Student: The target is quinol monooxygenase YgiN, with this sequence: MIIDLIKFTAKTDCIDSAIRAMKTQTAQNRRDEGCLMSHVFQSGRNPAELYMLLGWENREALEKHLAAPHDAEFRADMDDKIAGPPEFFDWTQLV

The binder is a nanobody that starts as: QVQLQESGGGLVQPGGSLRLSCAASGTIDKLSTLGWYRQAPGKERELVASIYGDVWKYYAESVEGRFTISRDNVKNTLYLQMNSLKPEDTAMYYCRDKNSDSWGQGTQVTVSS

A model of the two together, with the target as the first chain:
């Protein structure tokens, strides 16, 4: 399983709209072929720090997701809501 | 291990353009995060632009609308097109592959009359 964790830092006045966009995207991600999990988290210490945790069956499933129109729409929607670059973390599940 | 080499820096007048290149010695993962950073004398290194895969680009506010990041996954090369250059863009420019935490040695950009 491929784990992809993405950190978004929302602009202060965009936190709620960023959360709504991420909630919509997580529902659409779960319909993508090979999606094993899709979750959204908010930091308890900084409400502007938002995380999306994705699990994909394999690299091909991840690449199909990135090419999907709904993911392009999500990226366009988020671009004016974030205060810095999205941070992508490559993780390996150990257990 | 991937080695990165920047090129395309130089001296330009205000309002001019430069195109920076960052060539990799081997294959870079097409889904890696690549970036351009810069460091002016007496300042900390700062992110200028980043690109995740071919799908997500980010620009520092100071360069948005003037700079364009791109990548060529066949040539394993990262680019930065810099237009409407200003004296405050004067810095050493570095490319980075965040996935391997690799840095180039830098190319100098100087914007002066």
């Amino acid at each position: 399983m491929i784990i992809d964790l993405i950190k978004f830092t929302a602009k202060t006045d965009c936190i709620d709209s960023a959360i709504r966009a991420m909630k919509t995207q997580t529902a659409q991600n779960r319909r993508d072929e090979g999606c094993l999990m899709s979750h959204v988290f908010q930091s308890g210490r900084n409400p502007a720090e938002l995380y999306m945790l994705l699990g994909w069956e394999n690299r091909e499933a991840l690449e199909k997701h990135l090419a999907a129109p709904h993911d392009a729409e999500f990226r366009a929607d988020m671009d004016d809501k974030i205060a810095g670059p999205p941070e992508f973390f490559d993780w390996t599940q150990l257990v | 291990q991937v080695q990165l080499q920047e090129s395309g820096g130089g001296l330009v007048q205000p309002g001019g353009s430069l195109r920076l290149s960052c060539a990799a010695s081997g294959t870079i993962d097409k889904l890696s995060t690549l970036g351009w950073y810069r460091q002016a004398p007496g300042k900390e290194r700062e992110l200028v632009a980043s690109i995740y895969g071919d799908v997500w680009k980010y620009y520092a506010e100071s360069v948005e609308g003037r700079f364009t990041i791109s990548r060529d996954n066949v040539k394993n090369t990262l680019y930065l097109q810099m237009n409407s250059l200003k004296p405050e863009d004067t810095a050493m420019y570095y490319c980075r592959d965040k996935n391997s935490d690799s840095w180039g040695q830098g190319t100098q950009v100087t914007v002066s009359s």

None of these designs has been made or tested, so every structure and outcome is a prediction.

What do the binder mutations Asp29Trp and Tyr58Leu do in the first trial?

Tutor: Predicted binding is far weaker. Originally, Asp29 forms a salt bridge with target Arg59, while Tyr58 rests on target Gly84 and Pro85 and hydrogen-bonds to the neighbouring Ala83 backbone. Neither replacement can supply the same polar interaction, but the variant cannot be placed reliably, so the cause is uncertain. The starting design remains the template, the best so far, on which each trial builds.

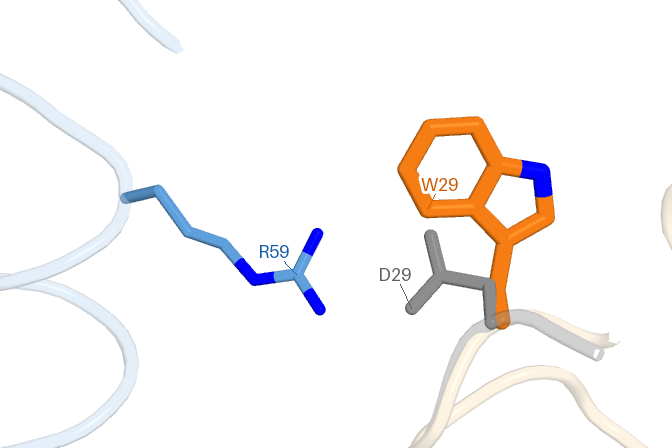
Asp29Trp overlaid on the earlier pose, with the old side chain gray, the new one orange and target Arg59 blue. These views use one predicted model apiece and draw its polar contacts as dashes; the text follows the consensus of the predictions, so the two can differ.

Student: What about Leu31Phe with Trp56Tyr?

Tutor: The pair scores far below the template. Leu31 lies against target Arg59, Leu62 and Leu66. Trp56 fills a largely hydrophobic target patch of Phe8, Phe74, Arg75, Met78, Pro86 and Phe88, and hydrogen-bonds to target Asp79. Resizing both side chains may spoil the fit, though no trustworthy complex emerges to show how.

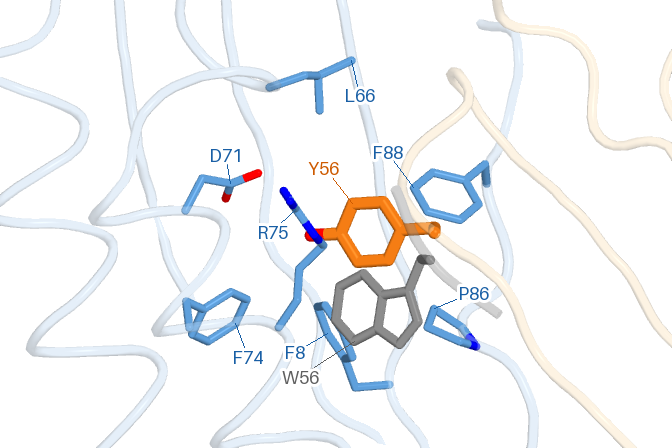
Trp56Tyr among target residues including Phe8, Phe74, Arg75 and Phe88.

Student: And Tyr52Phe, Val55Glu and Trp56Leu together?

Tutor: Predicted binding is much weaker, with no dependable pose. In the template, Tyr52 touches target Leu66 and Phe88, and Val55 meets target Arg75 through packing and a backbone hydrogen bond. Losing the broad ring of Trp56 is a plausible cost, but the three mutations cannot be separated.

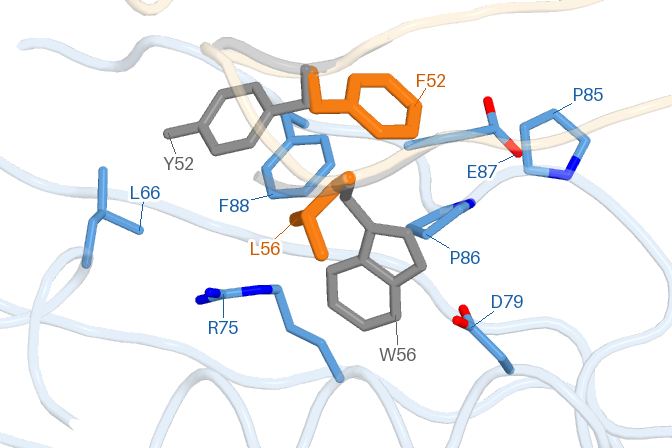
Trp56Leu and Tyr52Phe overlaid on the earlier pose, near target Leu66, Arg75 and Phe88.

Student: How do Ile28Leu, Gly53Tyr and Trp56Tyr fare?

Tutor: They score below the template. Binder position 28 has no steady contact before or after. Tyr53 reaches target Glu63 and Leu66, which glycine does not, but Tyr56 keeps only target Arg75 and Phe88. Elsewhere, binder Tyr52 gains a hydrogen bond to target Asp4, and binder Leu31 loses target Leu66.

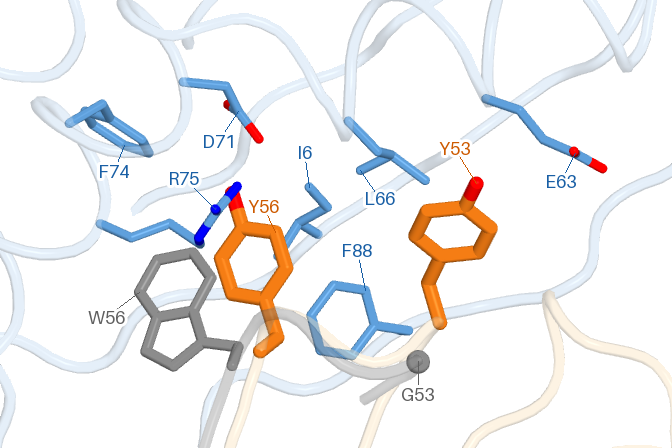
Trp56Tyr and Gly53Tyr with target Glu63, Leu66, Arg75 and Phe88.

Student: What if the trial has only Gly53Tyr and Trp56Tyr?

Tutor: It scores about level with the template, which stays. Tyr53 now also hydrogen-bonds to target Glu63, and Tyr56 touches target Phe8, Leu66, Arg75 and Phe88. Binder Tyr52 and Leu31 change as before, and binder Glu64 approaches the similarly charged target Asp79. Gains and losses may cancel. The comparison points to Ile28Leu as the previous trial's handicap, presumably an indirect one.

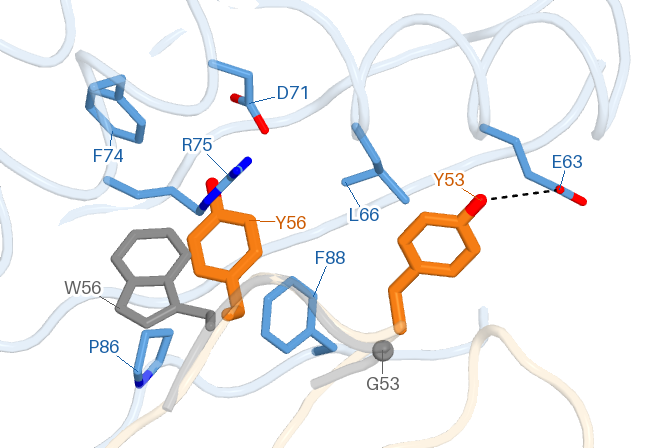
Trp56Tyr and Gly53Tyr near target Glu63, Leu66, Arg75 and Pro86.

Student: What does Leu31Gly do?

Tutor: It makes predicted binding far weaker, and the binder's placement becomes uncertain. Glycine has no side chain to cover target Arg59, Leu62 and Leu66, which suggests that this helical surface needs hydrophobic bulk against it.

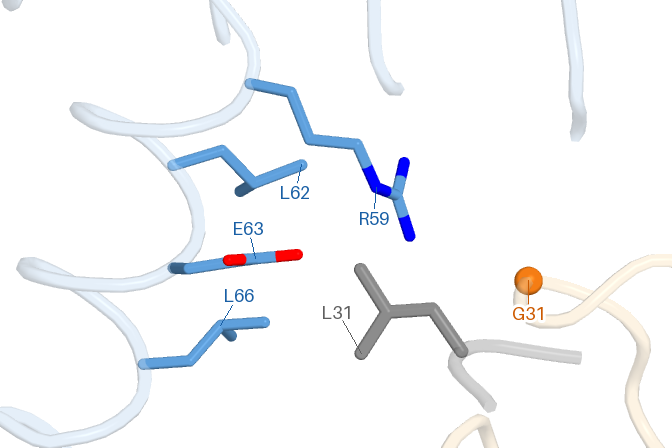
Leu31Gly opposite target Arg59, Leu62, Glu63 and Leu66.

Student: And Leu31Phe alone?

Tutor: That scores below the template. The ring keeps leucine's partners and adds target Glu63, so the contacts do not explain the drop.

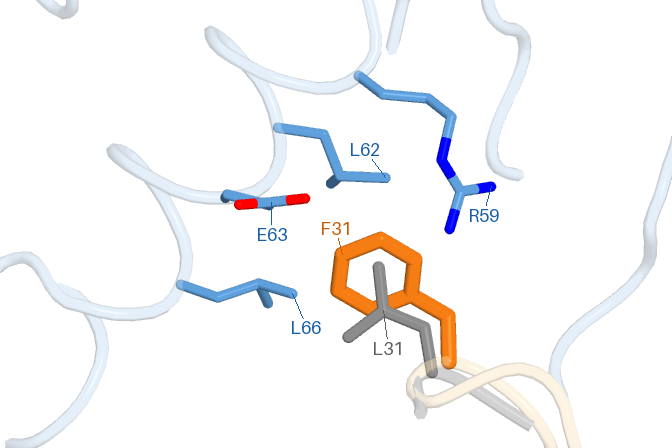
Leu31Phe opposite target Arg59, Leu62, Glu63 and Leu66.

Student: What happens with Leu31Phe, Gly53Tyr and Trp56Tyr combined?

Tutor: Predicted binding is stronger, and this becomes the template. The tyrosines make the same contacts as they do without Leu31Phe, but Phe31 holds target Leu66 where Leu31 lets go. All three rings now meet that leucine, which may be why phenylalanine helps here yet hurts alone. Tyr53 matters too, since the same design without it scores far below the start.

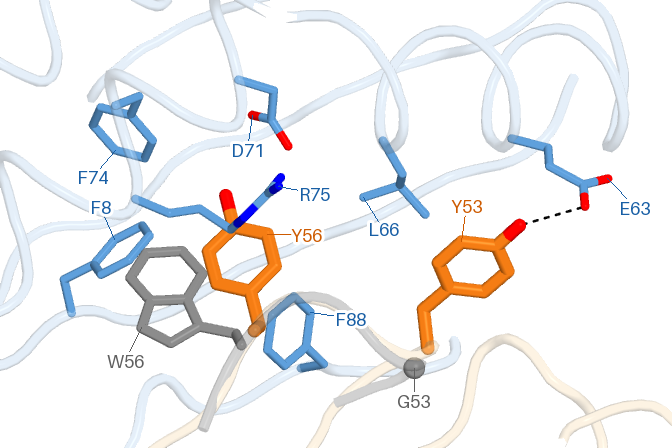
Trp56Tyr and Gly53Tyr with target Phe8, Glu63, Leu66, Arg75 and Phe88.

Student: How about Lys98Asp?

Tutor: It scores above the template and is carried forward. Lys98 has a salt bridge with target Glu87, whereas Asp98 has no stable partner, and binder Tyr52 also loses its hydrogen bond to target Asp4. These losses leave the improvement unexplained.

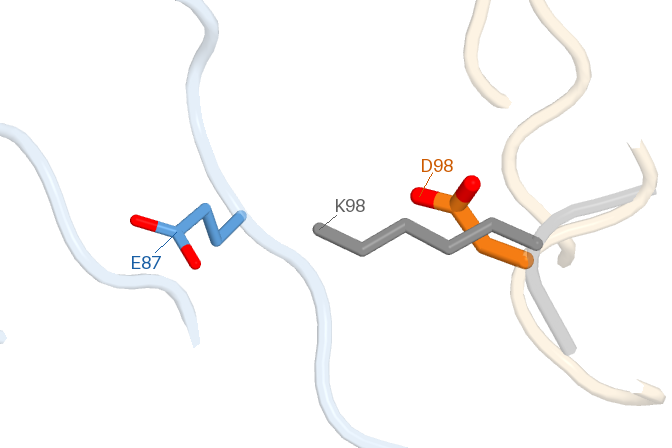
Lys98Asp with target Glu87.

Student: What comes of Asp54Thr with Tyr58Trp?

Tutor: Predicted binding is stronger, so both join the template. Neither Asp54 nor Thr54 steadily touches the target. Trp58 lies on target Gly84 and Pro85, as tyrosine does, and binder Val55 regains its backbone hydrogen bond to target Arg75. A wider ring may cover the glycine and proline better, but neither mutation can be credited alone.

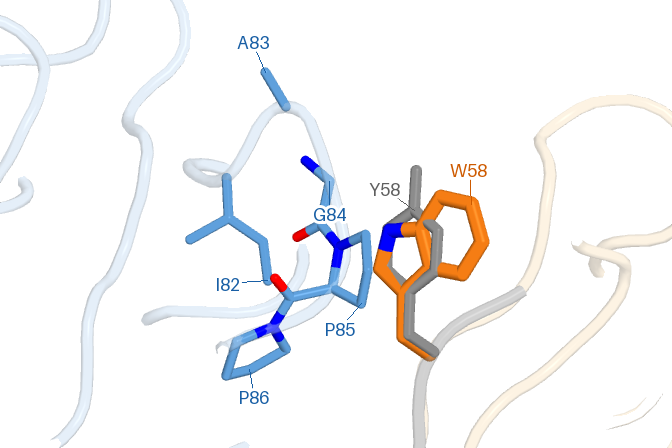
Tyr58Trp beside the target stretch from Ile82 to Pro86.

Student: And Ser50Ala?

Tutor: The variant scores below the template. Ser50 only grazes target Pro85, and alanine makes no lasting contact. Binder Tyr52 gains a hydrogen bond to target Asp4, and binder Asn99 meets target Asp90, so the contacts offer no clear reason.

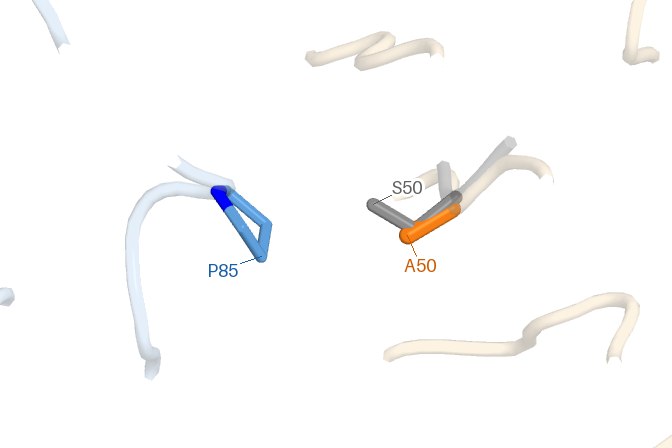
Ser50Ala with target Pro85.

Student: What do Lys30Ile and Tyr52Arg do?

Tutor: Predicted binding becomes much weaker. Lys30's salt bridge to target Glu63 gives way to isoleucine resting on target Arg59. Arg52 keeps target Phe88 and pairs with target Asp90, but leaves target Leu66. Binder Phe31 loses target Glu63 and Leu66, while binder Tyr53 shifts its hydrogen bond from target Glu63 to Asp4. The new contacts apparently cannot make up for the disturbed packing on the helix.

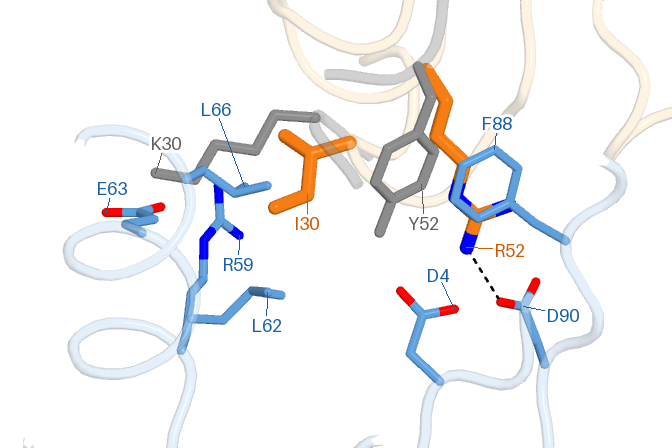
Tyr52Arg and Lys30Ile with target Arg59, Glu63, Leu66, Phe88 and Asp90.

Student: How does Phe31Ala with Tyr53Arg turn out?

Tutor: It falls far below the template, without a credible bound arrangement. Both original rings press against target Glu63 and Leu66. A methyl group and a flexible, charged chain probably replace those flat surfaces poorly.

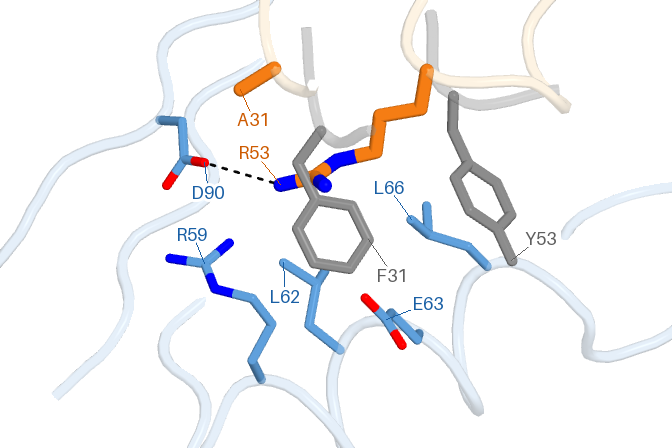
Tyr53Arg and Phe31Ala with target Arg59, Leu62, Glu63 and Leu66.

Student: What about the reversal Tyr56Trp?

Tutor: Predicted binding is essentially unchanged, and the template keeps tyrosine. Tryptophan retains target Phe8, Arg75 and Phe88 and trades target Leu66 for Phe74 and Pro86, while binder Val55 loses its backbone hydrogen bond. Either aromatic seems to suit this patch here.

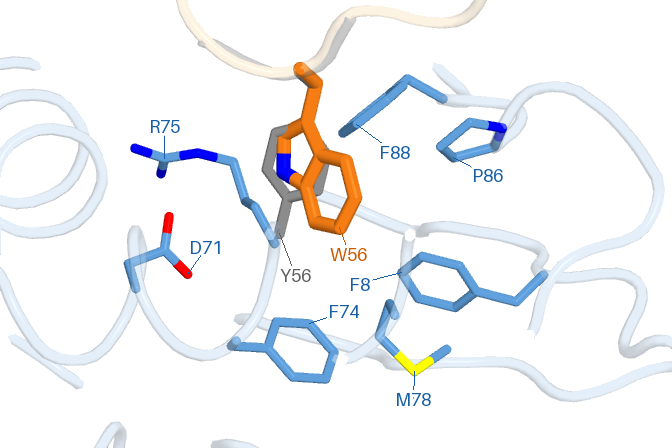
Tyr56Trp among target Phe8, Phe74, Arg75, Pro86 and Phe88.

Student: And Val55Ile with Tyr56Arg?

Tutor: They score far below the template. Val55 and Tyr56 both lean on target Leu66 and Arg75. Arginine would bring positive charge into a greasy patch beside target Arg75, a likely penalty, although the modelled complex is too uncertain to confirm it.

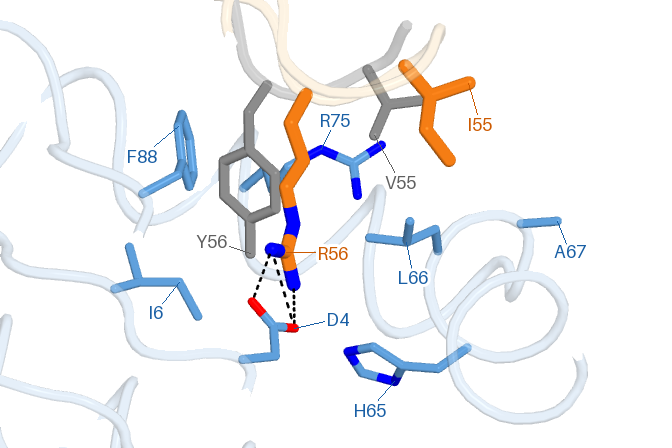
Tyr56Arg and Val55Ile with target Asp4, Leu66, Arg75 and Phe88.

Student: What about Ser50Gln, Tyr52Arg and Val55Ile?

Tutor: Predicted binding is far weaker. Gln50 lies against target Pro85 and hydrogen-bonds to the adjacent Pro86 backbone, Arg52 swaps target Leu66 for a salt bridge with target Asp4, and Ile55 keeps valine's packing without its backbone hydrogen bond. Binder Asn99 bonds to target Asp90, but binder Tyr56 loses target Phe8 and Leu66. The added polar contacts seem to be worth less than the lost hydrophobic ones.

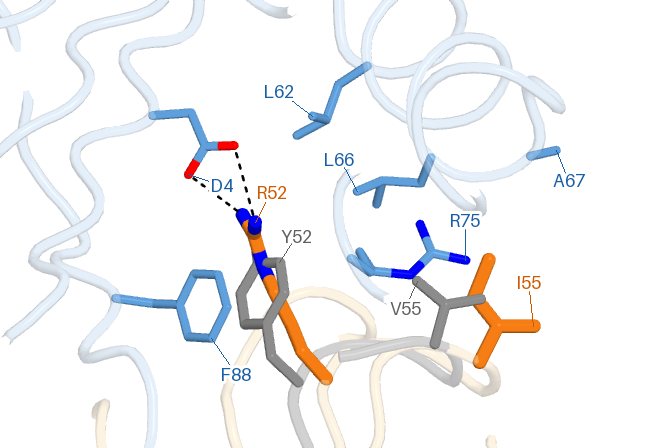
Tyr52Arg and Val55Ile with target Asp4, Leu66, Arg75 and Phe88.

Student: Which design is best overall?

Tutor: The one carrying Leu31Phe, Gly53Tyr, Asp54Thr, Trp56Tyr, Tyr58Trp and Lys98Asp, which scores far above the start. Its sequence is: QVQLQESGGGLVQPGGSLRLSCAASGTIDKFSTLGWYRQAPGKERELVASIYYTVYKWYAESVEGRFTISRDNVKNTLYLQMNSLKPEDTAMYYCRDDNSDSWGQGTQVTVSS

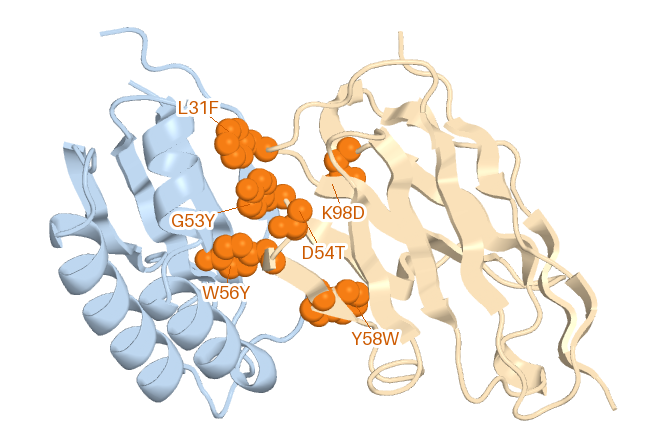
The final complex, with the target pale blue, the binder pale orange and side chains that differ from the start as orange spheres.

Student: So what does this target want from a binder?

Tutor: The predictions favor aromatic side chains at binder positions 31, 52, 53 and 56, gathered around target Leu66 and extending to target Phe8 and Phe88. Phe31 helps alongside Tyr53 and Tyr56 but not alone, and in the final setting position 56 accepts tyrosine or tryptophan. Around this core, binder Val55 meets target Arg75, binder Trp58 covers target Gly84 and Pro85, and binder Asp29 and Lys30 pair with target Arg59 and Glu63, respectively. For reasons the contacts leave open, aspartate is preferred to lysine at binder position 98, and serine to alanine at 50.

The predictions argue against shrinking binder position 31. Designs with arginine at 52, 53 or 56, or leucine at 56 or 58, also score far lower, though each carries other mutations. A new salt bridge appears to be a poor trade for hydrophobic packing at this site.